User: A tyrosine on a helix near the target's C-terminus stands out in this site. The target is the uncharacterized 12 kDa protein of insertion element IS629 from Shigella sonnei.

Target sequence: MTKNTRFSPEVRQRAVRMVLESQGEYDSQWATICSIAPKIGCTPETLRVRVRQHERDTGGGDGGLTTAERQRLKELERENRELRRSNDILRQASAYFAKAEFDRLWKK

Starting minibinder: SMEELFKAFAEFYNKLAEVAKASKKKVLKKKISQMLDLMDAHLGLLAEYAEKVKEGGEESEKEVEKLRKKIKKIKKKEFKALKEIVKEVNS

Co-folded model of the target and the binder:
């Protein structure tokens, strides 16, 4: 318990998520923010700034990437795995075919 | 060397089997199975070739030439199967 976690990136992101998930329980977004901010130890205005930033940045991202950016990253990761698999197959095939040359096997 | 051949064969065989086991693509599994069958047959022809070379003589030389032609044909089939596997992995 050596550091104030009320302002950590993880706490702030959780708080933003709580606001967005709880909006239907209150009369307004501001009312939601006012209810949640004390629970995490920040001012309502501090939390409002973070919620606005999130809304500008995303349509429901997880604090660092938009939904579209996450989908593209997953596609690139899949493609990278496929290319690595193909490369491994071709490398092993090349070694096998080179060693399977029967003229080289028997001449020396 | 024969030792180097067997090592390269095992590494390639195991890699293909690993890829087939991990895949959900029935077409890829089938193409890999066909490639493994060709590789097994290829190795069998090489072993038969080595036996006939050790025997020597005119009859053995005719069989050696027959085997060389069979080995050449199966290598062409292996190359074709390999291209199809890579194409399917990337699809």
């Amino acid at each position: 318990m050596t550091k104030n976690t009320r302002f950590s990136p993880e706490v702030r992101q959780r708080a933003v998520r709580m606001v967005l998930e709880s909006q239907g329980e209150y009369d307004s977004q501001w009312a939601t923010i006012c209810s949640i901010a004390p629970k995490i130890g920040c001012t309502p205005e501090t939390l409002r700034v973070r919620v606005r930033q999130h809304e500008r940045d995303t349509g429901g991202g997880d604090g660092g990437l938009t939904t579209a950016e996450r989908q593209r990253l997953k596609e690139l990761e899949r493609e990278n795995r496929e290319l690595r698999r193909s490369n491994d197959i071709l490398r092993q095939a090349s070694a096998y075919f080179a060693k399977a040359e029967f003229d080289r096997l028997w001449k020396k | 060397s024969m030792e180097e051949l067997f090592k390269a064969f095992a590494e390639f065989y195991n890699k293909l089997a690993e890829v087939a086991k991990a895949s959900k693509k029935k077409v890829l599994k089938k193409k890999i199975s066909q490639m493994l069958d060709l590789m097994d047959a290829h190795l069998g022809l090489l072993a038969e070739y080595a036996e006939k070379v050790k025997e020597g003589g005119e009859e053995s030389e005719k069989e050696v030439e027959k085997l060389r032609k069979k080995i050449k044909k199966i290598k062409k089939k292996e190359f074709k199967a390999l291209k199809e596997i890579v194409k399917e992995v990337n699809s």

How does the binder meet that tyrosine?

Advisor: It surrounds target Y96 with three helices. Binder L5, A8, F9, F12 and M39 lie against it, while H42 and E78 form hydrogen bonds to it. All structures and effects on binding here come from computation, not measurement. Each mutant is compared with the reference, the best design up to that point.

User: What does M2P/M39V do?

Advisor: Binder M2, in helix 1, grazes target L105 and W106, and binder M39, in helix 2, rests on target Y96. The mutant ranks far worse and is dropped. Its placement is too uncertain to read contacts from. Proline removes a backbone NH and valine shortens the reach toward the tyrosine, so either might contribute.

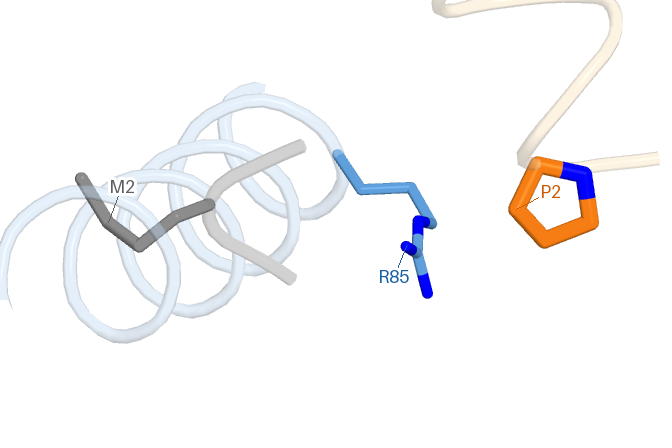
M2P is shown with target R85 and the old binder overlaid on the new pose, with the old side chain gray, the new one orange and target residues blue. Here and below, any dashes link polar atoms that lie close in one sampled model; the description keeps to bonds found in a majority of the models.

User: What about K15L?

Advisor: Binder K15, in helix 1, touches target D88 and Q92, forming a salt bridge with the aspartate. The ranking hardly moves, so the reference stands. Leucine keeps both neighbors and adds target I89, perhaps trading the charge pair for nonpolar contact of similar value.

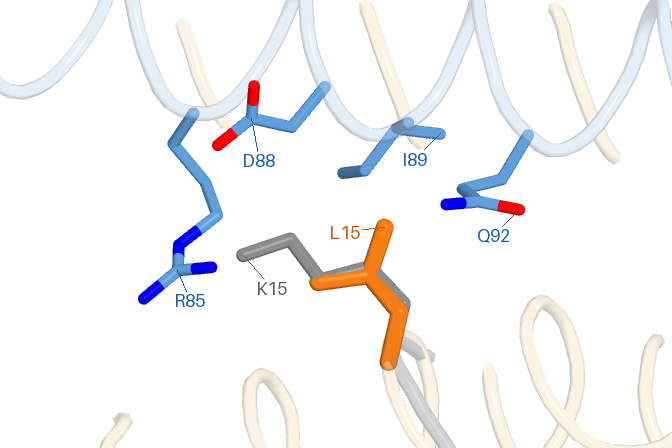
K15L is shown with target R85, D88, I89 and Q92.

User: How does F9A/Y13R fare?

Advisor: Both sit in binder helix 1, where F9 leans on target Y96 and Y13 has no lasting target contact. This mutant ranks slightly better and becomes the reference. Binder A9 still meets the tyrosine, and R13 makes no steady contact. Binder A8 eases away from target Y96, while binder Y49 gains target F102. A smaller residue may relieve crowding around the tyrosine, but the two substitutions cannot be separated.

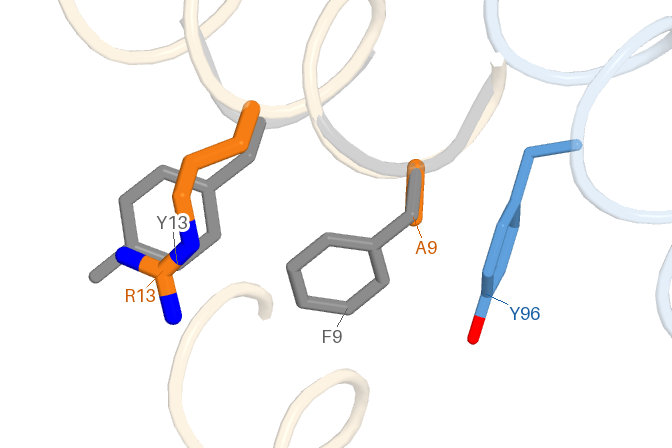
F9A/Y13R is shown with target Y96.

User: And F79M?

Advisor: Binder F79, in helix 3, lies against target F97. The calculation slightly favors the substitution, and it is carried forward. Methionine retains that partner, although binder L46 loses target A100. A flexible nonpolar chain may fit against the target's ring a little more easily than a second rigid ring does.

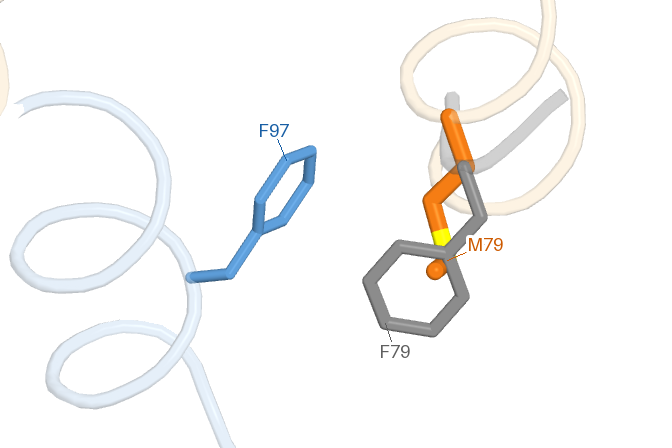
F79M is shown with target F97.

User: What happens with A8E?

Advisor: Binder A8, in helix 1, only brushes target A95, Y96 and K99. The mutant ranks about the same and is not kept. Glutamate contacts target A95 and K99, and binder L46 regains target A100. No salt bridge to the lysine appears, so the added charge may earn little.

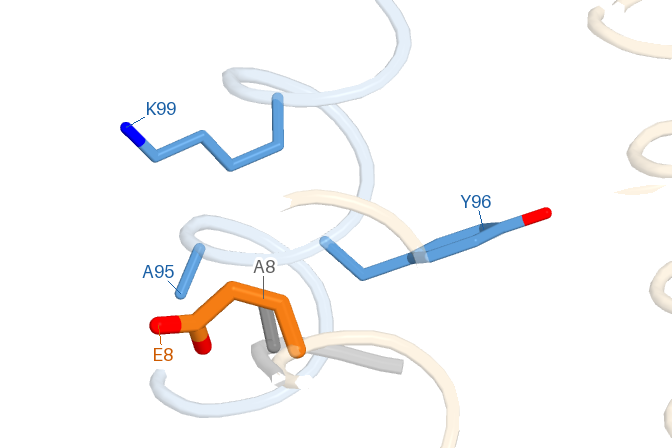
A8E is shown with target A95, Y96 and K99.

User: What comes of L46I/S91R?

Advisor: Binder L46, in helix 2, sits against target L105, and the binder's terminal S91 skims target E82. The pair ranks worse, leaving the reference unchanged. Binder I46 meets target F102 instead, while binder R91 still only skims the glutamate. Binder Y49 gains target L105 and a hydrogen bond to target W106, and that tryptophan picks up binder R68 but loses binder A50. Isoleucine's branching near the backbone may unsettle this cluster, though the arginine could share the blame.

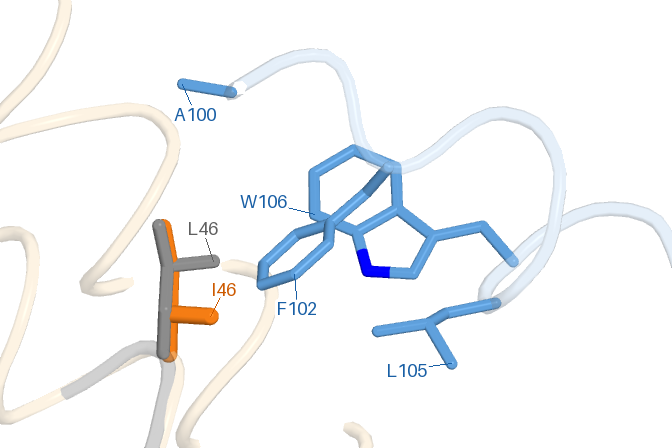
L46I is shown with target A100, F102, L105 and W106.

User: How about A50V/V86Q?

Advisor: Binder A50, in helix 2, touches target W106, and binder V86, in helix 3, touches target L90. The result is roughly a tie, and neither is adopted. Binder V50 meets target L105. Binder Q86 contacts target S86, I89 and L90, with hydrogen bonds to the serine's side chain and backbone. Binder S1 and E4 also gain polar links to target R104. However, binder V19 and V89 lose target R85, and binder L82 loses target L90, so gains and losses may cancel.

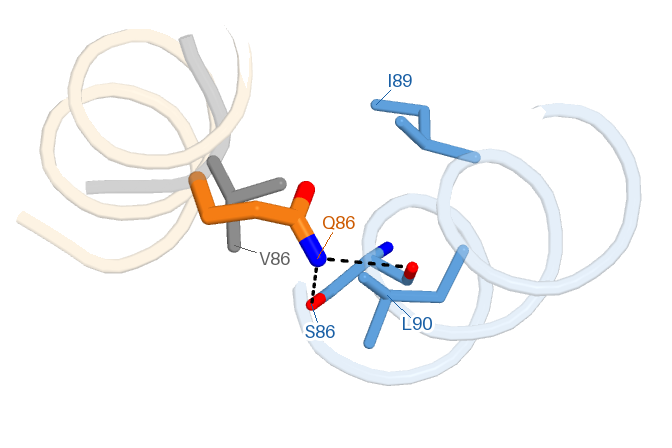
V86Q is shown with target S86, I89 and L90.

User: What does F12Y/M39V/I71V/L82F do?

Advisor: Binder F12, in helix 1, covers target Q92, A93 and Y96, and binder M39 also meets that tyrosine. In helix 3, binder I71 touches target F102, and binder L82 touches target L90 and A93. The calculation strongly disfavors this mutant, which is discarded. No reliable arrangement of the complex emerges. M39V is shared with the earlier mutant that fell this far, making it a suspect, but added bulk at binder positions 12 and 82 could also crowd the target helix.

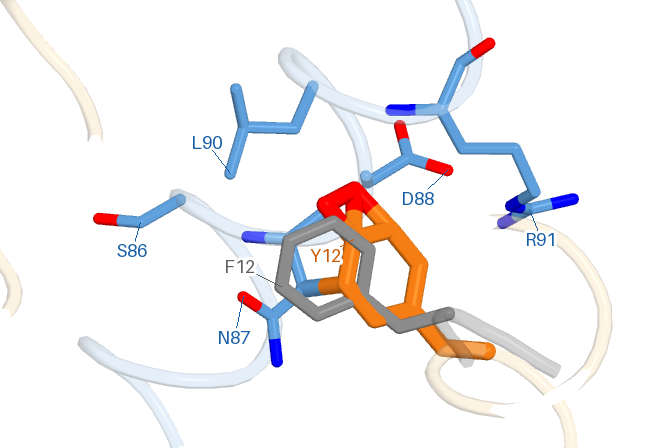
F12Y is shown with target S86, N87, D88, L90 and R91, with the old binder overlaid on the new pose.

User: What does K15L do on the present reference?

Advisor: Binder K15 still touches target Q92 and pairs with target D88. This time the mutant ranks slightly better and becomes the reference. Leucine again spans target D88, I89 and Q92, and binder A8 gains target K99. Given the earlier tie, exchanging the salt bridge for nonpolar contact looks like a close trade that may depend on the surrounding sequence.

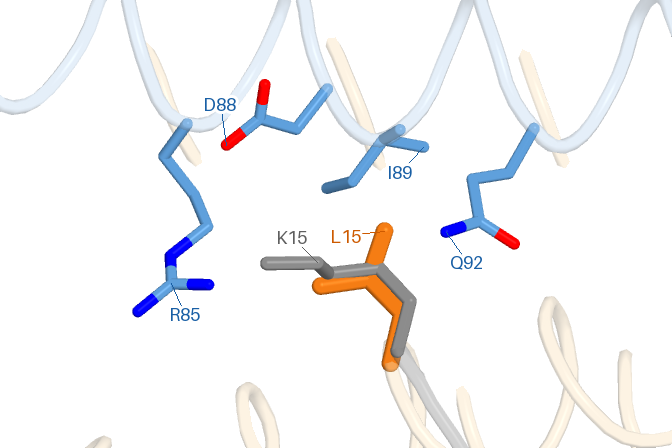
K15L is shown with target R85, D88, I89 and Q92.

User: And A8E, with that leucine in place?

Advisor: Binder A8 now rests against target K99. Again the ranking is essentially unchanged, and alanine stays. Glutamate touches the same lysine without forming a salt bridge, which suggests that a nearby opposite charge is not enough to help.

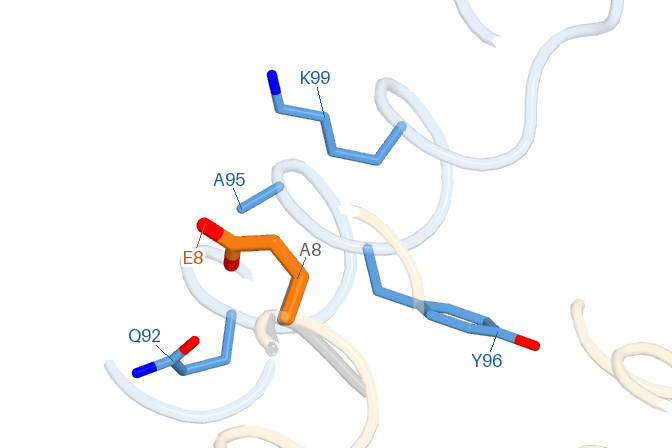
A8E is shown with target Q92, A95, Y96 and K99.

User: How does A22S/L36H/A47L/E65K fare?

Advisor: None of the old binder residues steadily touches the target: A22 in helix 1, L36 and A47 in helix 2, or E65 in helix 3. The mutant ranks better, and all four are carried forward. Binder S22 just grazes target R85, while the others still lack steady contacts. Elsewhere, binder S1 and M2 gain backbone hydrogen bonds to target K107 and L105, respectively. Binder L16 gains target I89, and binder L5 loses target L105. Direct contacts of the new residues do not explain the result. They may shift how the bundle sits, but none can be credited alone.

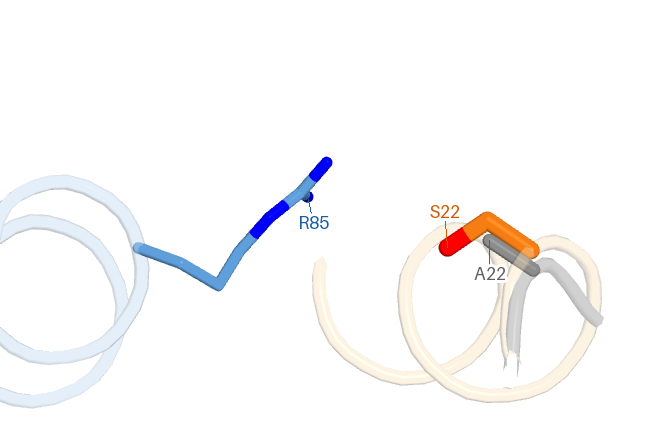
A22S is shown with target R85.

User: What about V86I?

Advisor: Binder V86 lies against target L90. The mutant ranks about level with the reference, so valine remains. Isoleucine also reaches target S86 and I89. Binder E4 gains a salt bridge to target K108 and binder A8 meets target Y96, but binder F12 loses its backbone hydrogen bond to target Q92. Valine seems to supply enough nonpolar surface already.

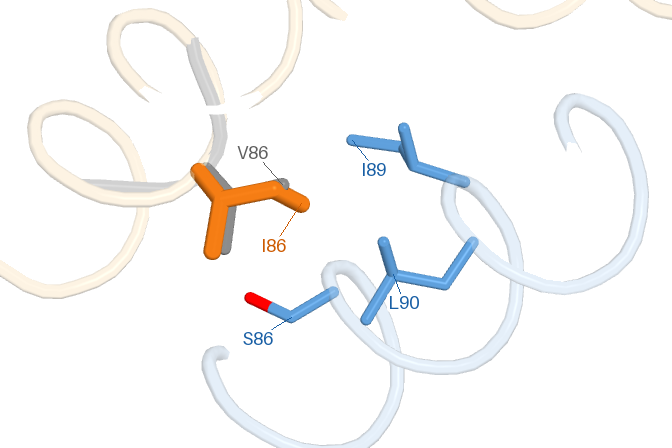
V86I is shown with target S86, I89 and L90.

User: And S1N/V86W?

Advisor: Binder S1, at the N-terminus, makes backbone hydrogen bonds with target R104 and K107, while binder V86 touches target L90. This pair is disfavored by the calculation and set aside. Binder N1 only brushes target R104, L105 and K108, and binder W86 contacts target S86 and L90. Binder M2 loses its hydrogen bond to target L105. Target I89 gains binder V89 but loses binder L16 and V19. The cost could come from a loosened N-terminus, from tryptophan displacing helix 1, or from both.

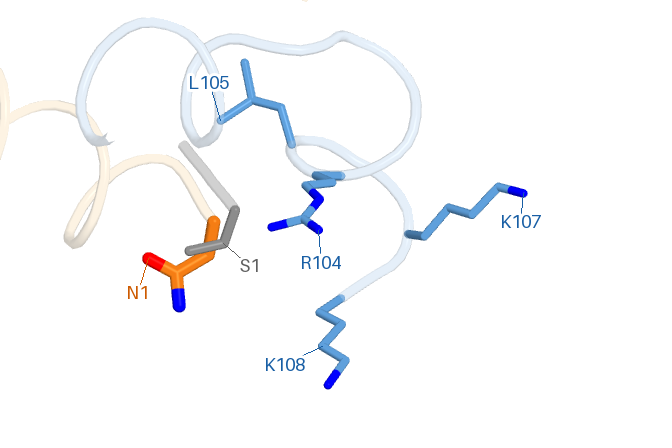
S1N is shown with target R104, L105, K107 and K108.

User: What happens with M39A/R68Q?

Advisor: Binder M39 flanks target Y96, and binder R68, in helix 3, lies along target F102. The mutant ranks worse, and the reference holds. Glutamine keeps the phenylalanine contact, but alanine scarcely reaches the tyrosine. Hydrogen bonds from the binder backbone to target Q92, L105 and K107 disappear. A need for methionine's length would fit this and both M39V mutants, although position 39 never changes alone.

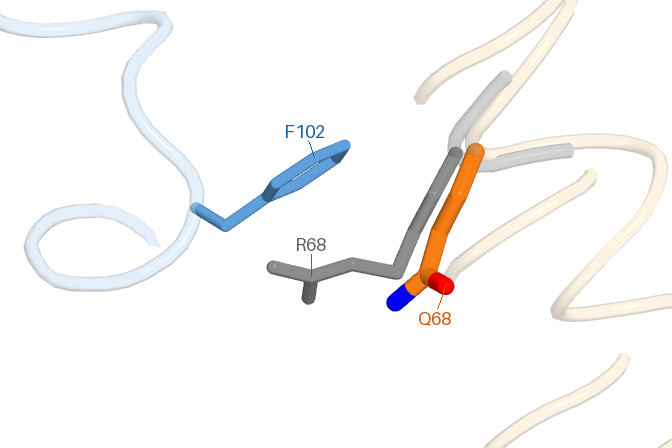
R68Q is shown with target F102.

User: What comes of A9F/E18D/K31L/L47F?

Advisor: In binder helix 1, A9 touches target Y96 and E18 grazes target R85. Binder K31 and L47, in helix 2, have no steady target partners. The calculation disfavors the combination, so it is not kept. The new residues show much the same contacts, and binder L5 and A8 gain target L105 and Y96, respectively. Yet the same hydrogen bonds to target Q92, L105 and K107 are lost. Crowding by the restored phenylalanine would agree with F9A/Y13R, but neither mutant isolates it.

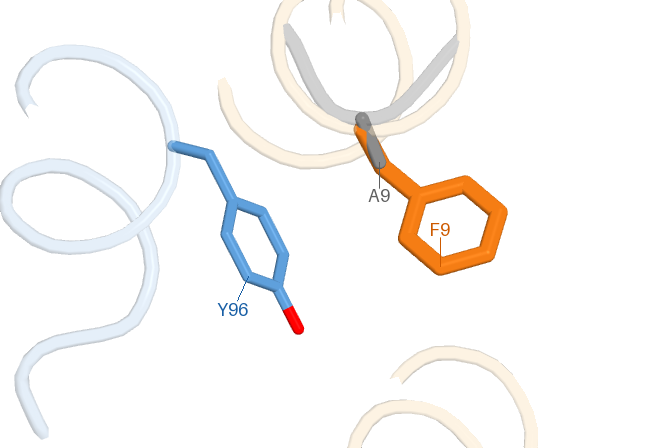
A9F is shown with target Y96.

User: Which design ranks best overall?

Advisor: It is the one carrying F9A/Y13R/K15L/A22S/L36H/A47L/E65K/F79M. It ranks far better than the start, and its interface is predicted with moderate confidence.

Final sequence: SMEELFKAAAEFRNLLAEVAKSSKKKVLKKKISQMHDLMDAHLGLLLEYAEKVKEGGEESEKEVKKLRKKIKKIKKKEMKALKEIVKEVNS

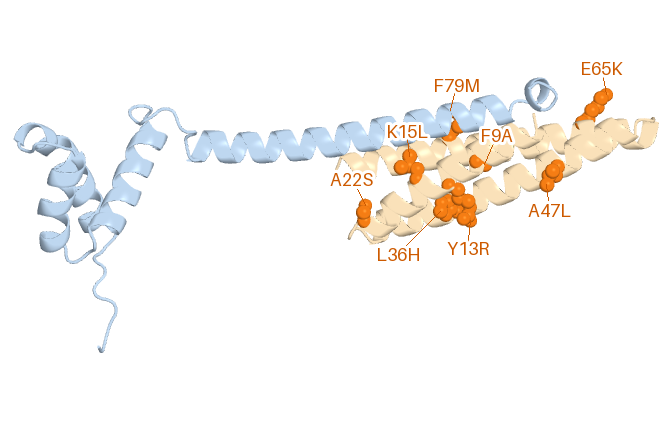
The whole final complex is shown with the target pale blue, the binder pale orange and side chains that differ from the start as orange spheres.

User: What does this target want from a binder?

Advisor: The predictions favor a pocket for target Y96, with nonpolar walls from binder L5, A9, F12 and M39 and hydrogen bonds from binder H42 and E78. A small residue at binder position 9 and a long one at 39 appear preferable, though both inferences come from combined substitutions.

Around that pocket, the favored contacts are largely nonpolar. Binder L15, L16 and V19 cover target I89, binder L82 and V86 cover target L90, and the flexible binder M79 meets target F97. Binder L46, Y49, A50 and I71 face the patch formed by target F102, L105 and W106. The best model also retains salt bridges from binder E4 and K75 to target K99 and E101, respectively, and backbone hydrogen bonds between the binder's N-terminus and the target's tail.

The calculation disfavors mutants that shorten binder M39, alter its first two residues, or include A9F, L46I or V86W, each seen only alongside other changes. Extra contact alone, as with A8E or V86I, brings no clear gain in predicted binding.